A binder at this site on an MPN domain-containing protein faces a mixed chemical problem: the surface is mostly loop, with leucine and isoleucine side chains lying among lysines, arginines and exposed backbone groups. Covering the nonpolar parts risks cutting their polar neighbours off from water. All structures and binding effects described here are computed rather than measured, and may be mistaken.

Target sequence: MRRIKSLPLSLRPREKLLKSGTAALTTEELISTILVTGTRNQDVGKIASQIAARLRKQQPITKETLLVLGIGPAKTAQVLAVLELDKRLDKENKVLKITKAEHVYTLAQDIISATKESLLCFYLNARGELLKKETVAVGSLNRVNLLPREIFSVIKDMPVASIILVHNHPSGDLEPSRNDLLFTKRVKQAGDILGVNLLDHLIVSLAGWKRIKI

Starting nanobody: QVQLQESGGGTVQPGGSLKLSCSAAPETTLSTYSVGWFRQAPGQEREFVAGISGSGGSTYYADSVKGRFTISRDNAMNAVYLQMNSVKAEDTAVYYCAADNIGNWNPFPGFYDYWGQGTQVTVSS

Predicted complex (target, then binder):
Amino acid sequence: MRRIKSLPLSLRPREKLLKSGTAALTTEELISTILVTGTRNQDVGKIASQIAARLRKQQPITKETLLVLGIGPAKTAQVLAVLELDKRLDKENKVLKITKAEHVYTLAQDIISATKESLLCFYLNARGELLKKETVAVGSLNRVNLLPREIFSVIKDMPVASIILVHNHPSGDLEPSRNDLLFTKRVKQAGDILGVNLLDHLIVSLAGWKRIKI
Amino acid sequence: QVQLQESGGGTVQPGGSLKLSCSAAPETTLSTYSVGWFRQAPGQEREFVAGISGSGGSTYYADSVKGRFTISRDNAMNAVYLQMNSVKAEDTAVYYCAADNIGNWNPFPGFYDYWGQGTQVTVSS
């Protein structure tokens, strides 16, 4: 990565973030924005690249590893604080209750604009808490041909009491097809046998969401 | 426009029994609706109690009432019942029935389109 001062203003990480939003930045650019400046021996872009490489390889980031990179106490504190904040926010997001259809739509945002049909399954415990969100099929043929065992295989590993299904229609149309209805019926029947209730099945798109008759 | 009416509430001693009824106006047939019973104590959110599926009649109970309460459907009477046995002080609440013609029973009130006005159950010695 070139020195950040040698970049055009619109390509500098802080300016790019403010103009184009956080999603426009690479991981390196995000870390550069957090660190602000480099050290005596390295520019901030090079330091950010080294940290990003360790994160991609799932290598530990500790006070000791940052010291080896030549990072002083202030920048070490910044990096460790961000990592701890991320860890705490991830914990808060793991305990979710789904109390209405809008919550399901919000949690399905990752498939709403997808170009292929994706089928999500939300696995819930007896208290309605989300245990797992899993993509169980991608592509309309894979969804139509999906066996119920692909959905229910995880119940041996988790205390699943119920599930909610969600899939997108890339066309934006929210009407269920005949195959959507038949698939929903098969999953409900299998769940009834296994003691895991299918509570609902939603179709989602950029236009909103619609519930499939069970 | 489904209009639900709860009945059968009242005062009952601990360990006693009470039967709640959820019915609809004659123009609405509840037989294909999923129905949930919810309750609300003062200062609390609505809590799921029991549900019955519109398809197949499968039932589900919250842990706090399992083994003591029974939900049932009577299509001839166009009604869903909650039989409350071995009642405890903690069962004191306003009980609501809710109905949904699309999904299965669901422990969350936000999935139900139709609600009754509620009936008070008071457990006191």

Numbering is sequential along each chain and follows no antibody scheme. Each mutant is compared with the reference, the best design so far, initially the starting nanobody.

The first mutant, F111Y, adds a hydroxyl to a CDR3 ring that rests against target Ile98, Thr99, Lys100 and Ala101. It is predicted to bind more weakly. The tyrosine reaches target Asp200 but leaves Ile98, and binder Trp105 loses target Leu199. The larger, more polar ring may shift the loop.

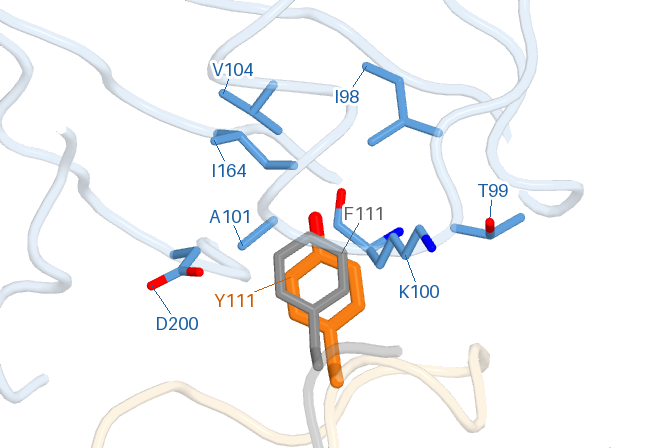
F111Y, with the old side chain gray, the new one orange, and target residues including Ile98, Ala101 and Asp200 blue. Here and below, any dashes link polar atoms that lie close in one sampled model; the text goes by what most predictions agree on, which may be fewer bonds.

S55Q/I102D alters CDR2 Ser55, which has a backbone hydrogen bond with target Lys188, and CDR3 Ile102, which lies against target Arg211 and pairs backbones with Ile214. The mutant scores far below the reference, and no reliable binding pose emerges. Exchanging a nonpolar contact for a charge may be costly, but the two effects cannot be separated.

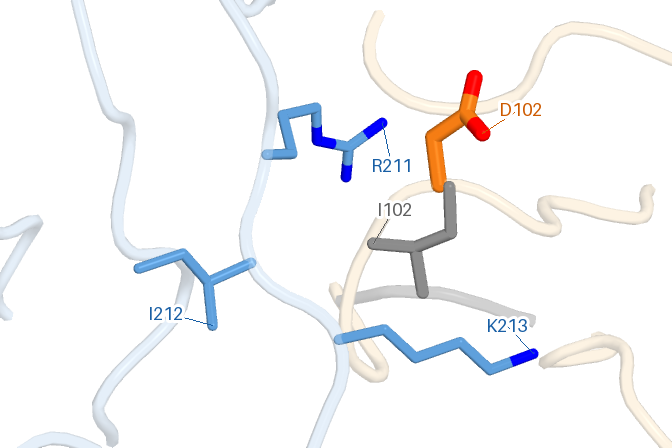
I102D beside target Arg211, Ile212 and Lys213.

D100E lengthens the CDR3 aspartate that forms a salt bridge with target Arg211. This is predicted to weaken binding. The nanobody's placement becomes uncertain although the charge is conserved, suggesting that side-chain length matters here.

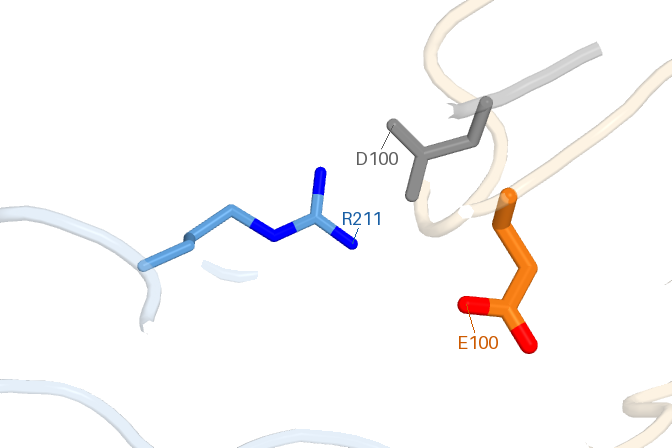
D100E with target Arg211.

P107A removes a CDR3 proline that touches target Leu199. The modelled interface deteriorates sharply, leaving no dependable pose. Proline restricts the backbone, so it may hold the loop in shape as well as supplying a contact.

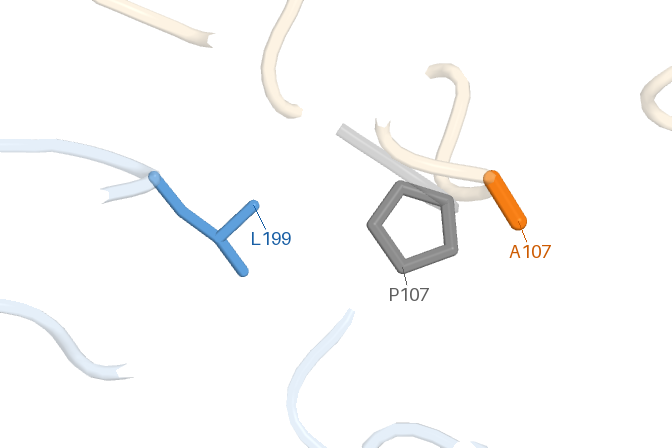
P107A next to target Leu199.

S53N enlarges a CDR2 residue that only grazes target Lys188. The mutant scores above the reference and replaces it. Asn53 makes equally little contact, but elsewhere binder Asn104 gains a hydrogen bond to target Lys188 and contact with Ile214, while binder Phe108 reaches target Leu199. In exchange, binder Ser55 releases Lys188 and Asn104 releases Leu199. The benefit therefore appears indirect.

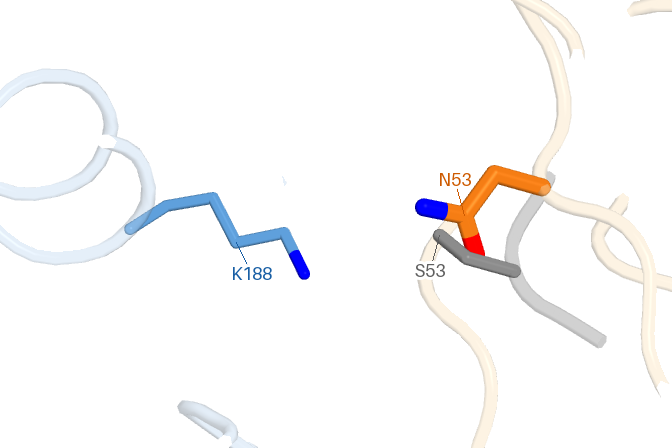
S53N near target Lys188.

With S53N in place, I102G strips away the side chain of a residue that contacts target Arg211 and Ile214 and pairs backbones with the latter. Binding is predicted to be much weaker, and the complex cannot be modelled with confidence. In this background, the lost packing or added flexibility apparently goes uncompensated.

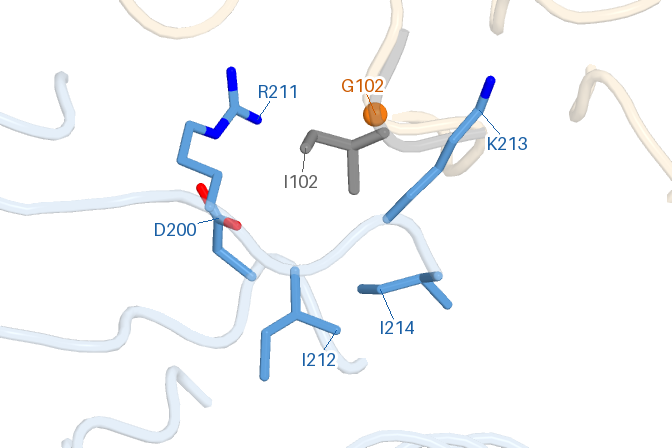
I102G among target Asp200 and Arg211 to Ile214.

N104S/F111W changes two CDR3 residues. Asn104 hydrogen-bonds to target Lys188, Asn197 and the Leu198 backbone, while Phe111 sits against target Thr99 to Ala101, Ile164 and Asp200. The pair is predicted to weaken binding. Ser104 keeps the Asn197 and Leu198 bonds and engages Leu199, but loses Lys188 and Ile214. Trp111 reaches target Val104 and bonds to the Ile98 and Thr99 backbones. Binder Asp100, however, now approaches target Asp200, and binder Asn106 and Phe108 leave Leu199. Charge repulsion and lost packing may outweigh the gains, though neither mutation can be singled out.

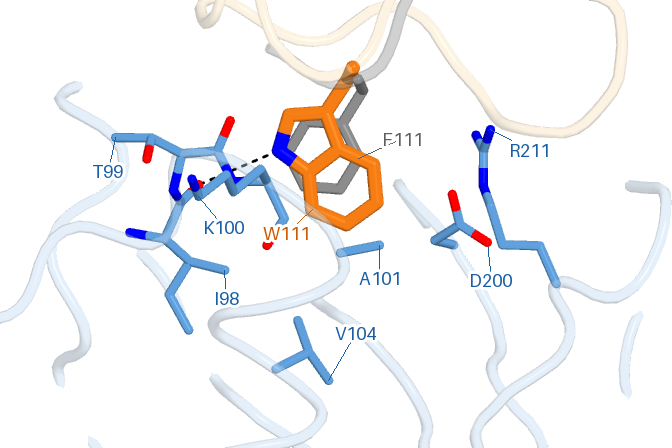
F111W with target residues including Ile98, Thr99, Val104 and Asp200.

D100S/I102G removes both the carboxylate bridging to target Arg211 and the isoleucine lying against Arg211 and Ile214. This mutant is predicted to bind more tightly, and both mutations join S53N in the reference. The new residues hardly contact the target, but binder Gly103 now pairs backbones with target Ile212, and binder Ser55 bonds to target Ile214. Binder Asn101 and Asn104 lose their bonds to target Lys213 and Lys188, respectively. Since I102G alone is strongly unfavourable, serine probably allows the more flexible loop to settle in a way that aspartate does not.

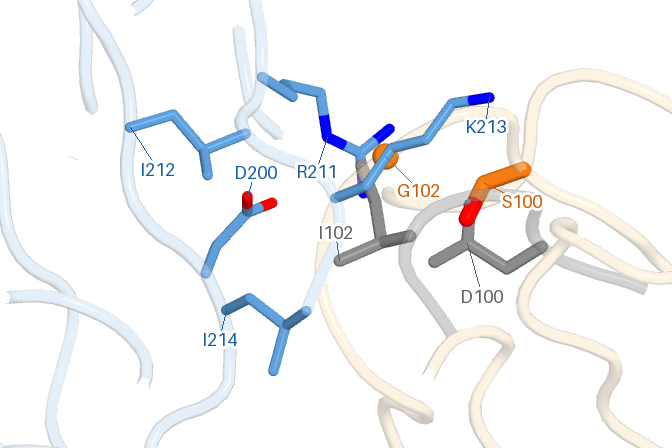
D100S/I102G with target Asp200 and Arg211 to Ile214.

S100R/F111L replaces the serine just within reach of target Arg211 and the ring covering target Ile98 to Ala101 and Ile164. The result scores far below the reference, with no trustworthy pose. Repulsion between the arginines and loss of aromatic packing are both plausible causes.

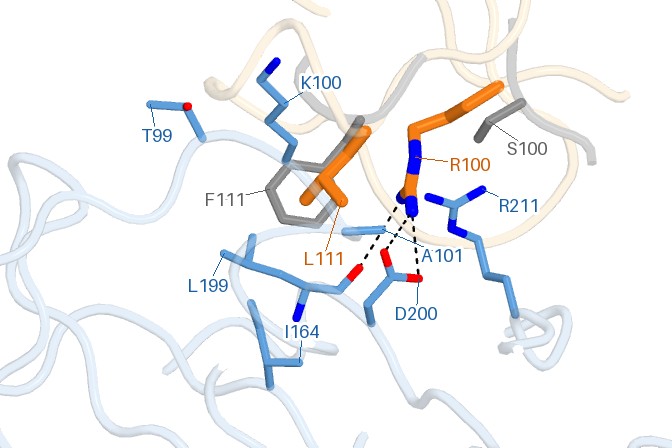
S100R/F111L with target residues including Ala101, Ile164 and Arg211.

F111E exchanges that same ring for a carboxylate, leaving Ser100 intact. It is predicted to weaken binding greatly. The new contacts are uncertain, but a charge probably suits neither the nonpolar surface of target Ala101 and Ile164 nor the nearby Asp200.

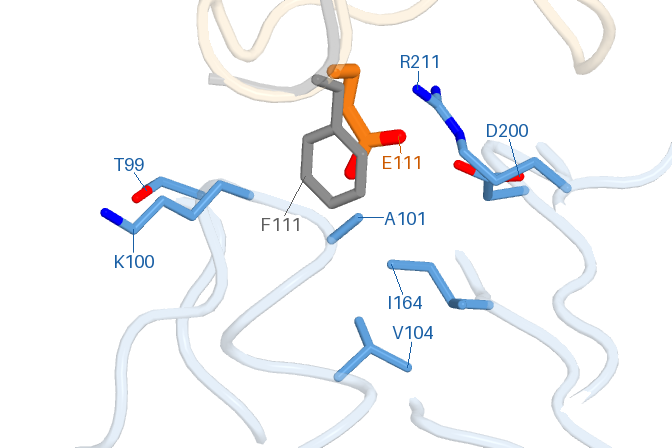
F111E laid onto the earlier design's pose, with target residues including Ala101, Ile164 and Asp200.

G110T adds a branched side chain where CDR3 skims target Thr99, Lys100 and Ala101. The modelled interface deteriorates markedly. Thr110 bonds to the Thr99 backbone and touches Lys100, and binder Ser58 and Phe108 also gain contacts, while binder Phe111 loses target Ile98. These changes do not explain so large a penalty; the loop may need a backbone geometry that favours glycine.

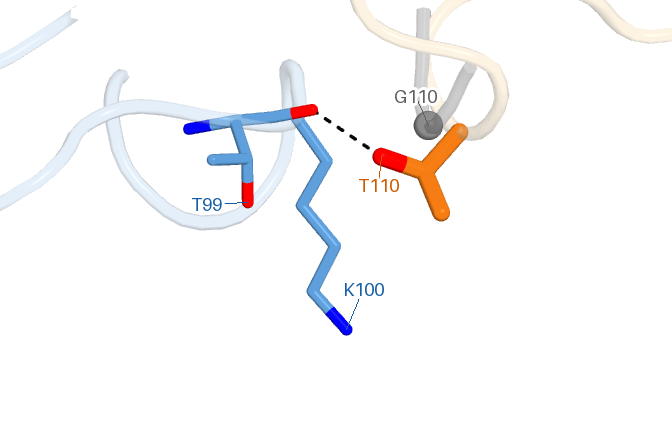
G110T beside target Thr99 and Lys100.

N104Q lengthens a residue that bonds to the backbones of target Leu198 and Leu199 and nestles against Leu199 and Ile214. The mutant is predicted to bind far more weakly and has no well-defined pose. The amide is retained, so the extra methylene probably spoils a close fit.

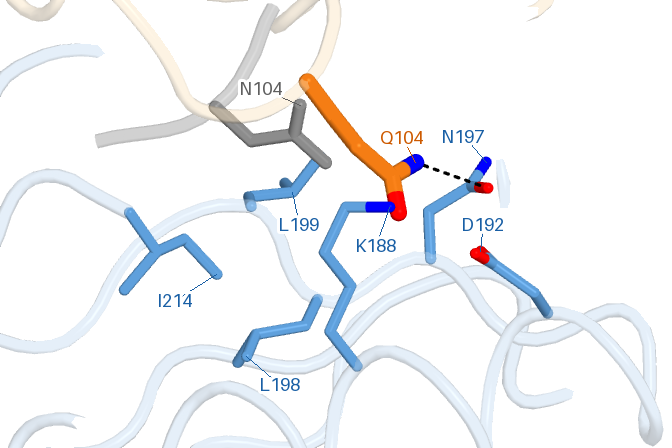
N104Q with target residues including Lys188, Leu198, Leu199 and Ile214.

T32D places a charge on the CDR1 residue that hydrogen-bonds to target Lys213. The modelled interface improves, and the mutation is carried forward. Asp32 forms a salt bridge with the lysine, and binder Phe108 gains target Lys97. The charge pairing likely outweighs the contacts that binder Ser55 and Asn106 lose with target Ile214 and Leu199, respectively.

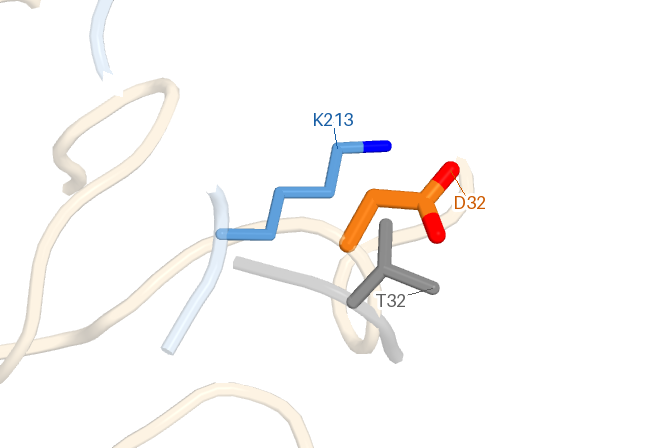
T32D with target Lys213.

S100D restores the original aspartate where serine now hydrogen-bonds to target Arg211. It scores far below the reference, and the nanobody cannot be placed reliably. Aspartate again fares poorly alongside Gly102, suggesting that its original salt bridge depends on the loop shape supported by Ile102.

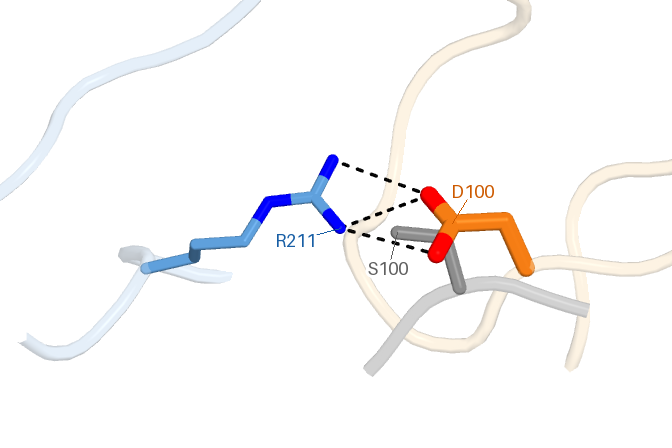
S100D with target Arg211.

N104V puts a nonpolar side chain in place of the asparagine bonded to the backbones of target Leu198 and Leu199. This is predicted to weaken binding severely, with no credible pose. Valine cannot form side-chain hydrogen bonds, and its branching may crowd the target backbone.

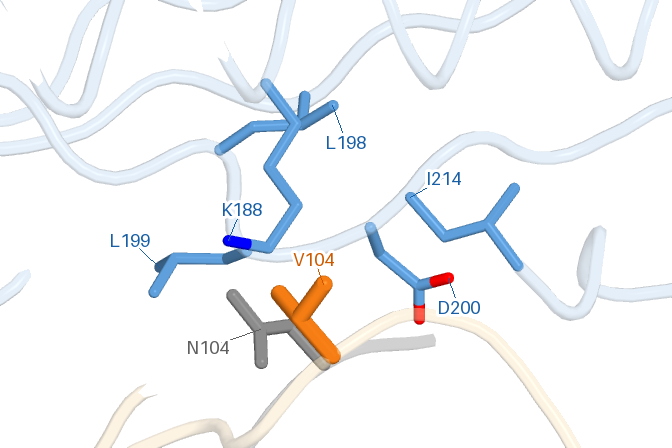
N104V with target residues including Leu198, Leu199 and Ile214.

The best design overall carries T32D/S53N/D100S/I102G. It scores far above the starting nanobody, and its interface is predicted with confidence.

Final sequence: QVQLQESGGGTVQPGGSLKLSCSAAPETTLSDYSVGWFRQAPGQEREFVAGINGSGGSTYYADSVKGRFTISRDNAMNAVYLQMNSVKAEDTAVYYCAASNGGNWNPFPGFYDYWGQGTQVTVSS

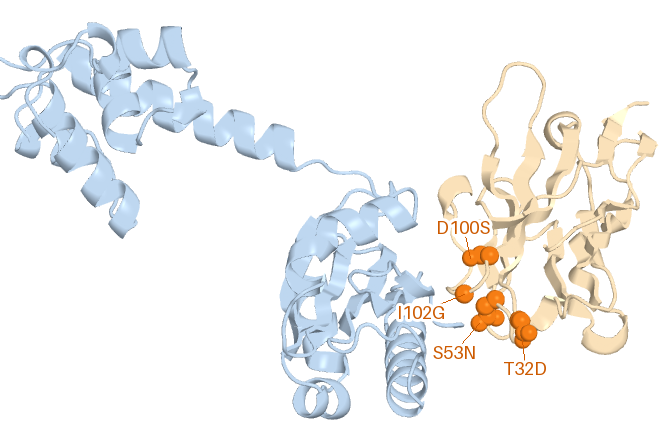
The final complex, with the target pale blue, the binder pale orange, and the side chains of T32D/S53N/D100S/I102G as orange spheres.

The predictions favour a binder that pairs with this target's exposed backbone and covers the adjacent nonpolar surface with aromatic rings. Binder Gly103 bonds to target Ile212 and Ile214, binder Asn53 to Ile214, and binder Asn104, best kept as a short amide, to target Leu198 and Leu199. Among the binder's rings, Trp105 covers target Asn197 and Leu199, Phe108 meets Lys97, Thr99 and Gly128, and Phe111 spans Ile98 to Ala101 and Ile164. Binder Asp32 and Asp113 complement target Lys213 and Arg211.

Binder positions 100 and 102 are best chosen together, with serine and glycine the preferred pair among those tried. The predictions disfavour aspartate at 100 alongside Gly102, a longer or nonpolar residue at 104, added polarity at 111, and the loss of Pro107 or Gly110, which probably shape the loop.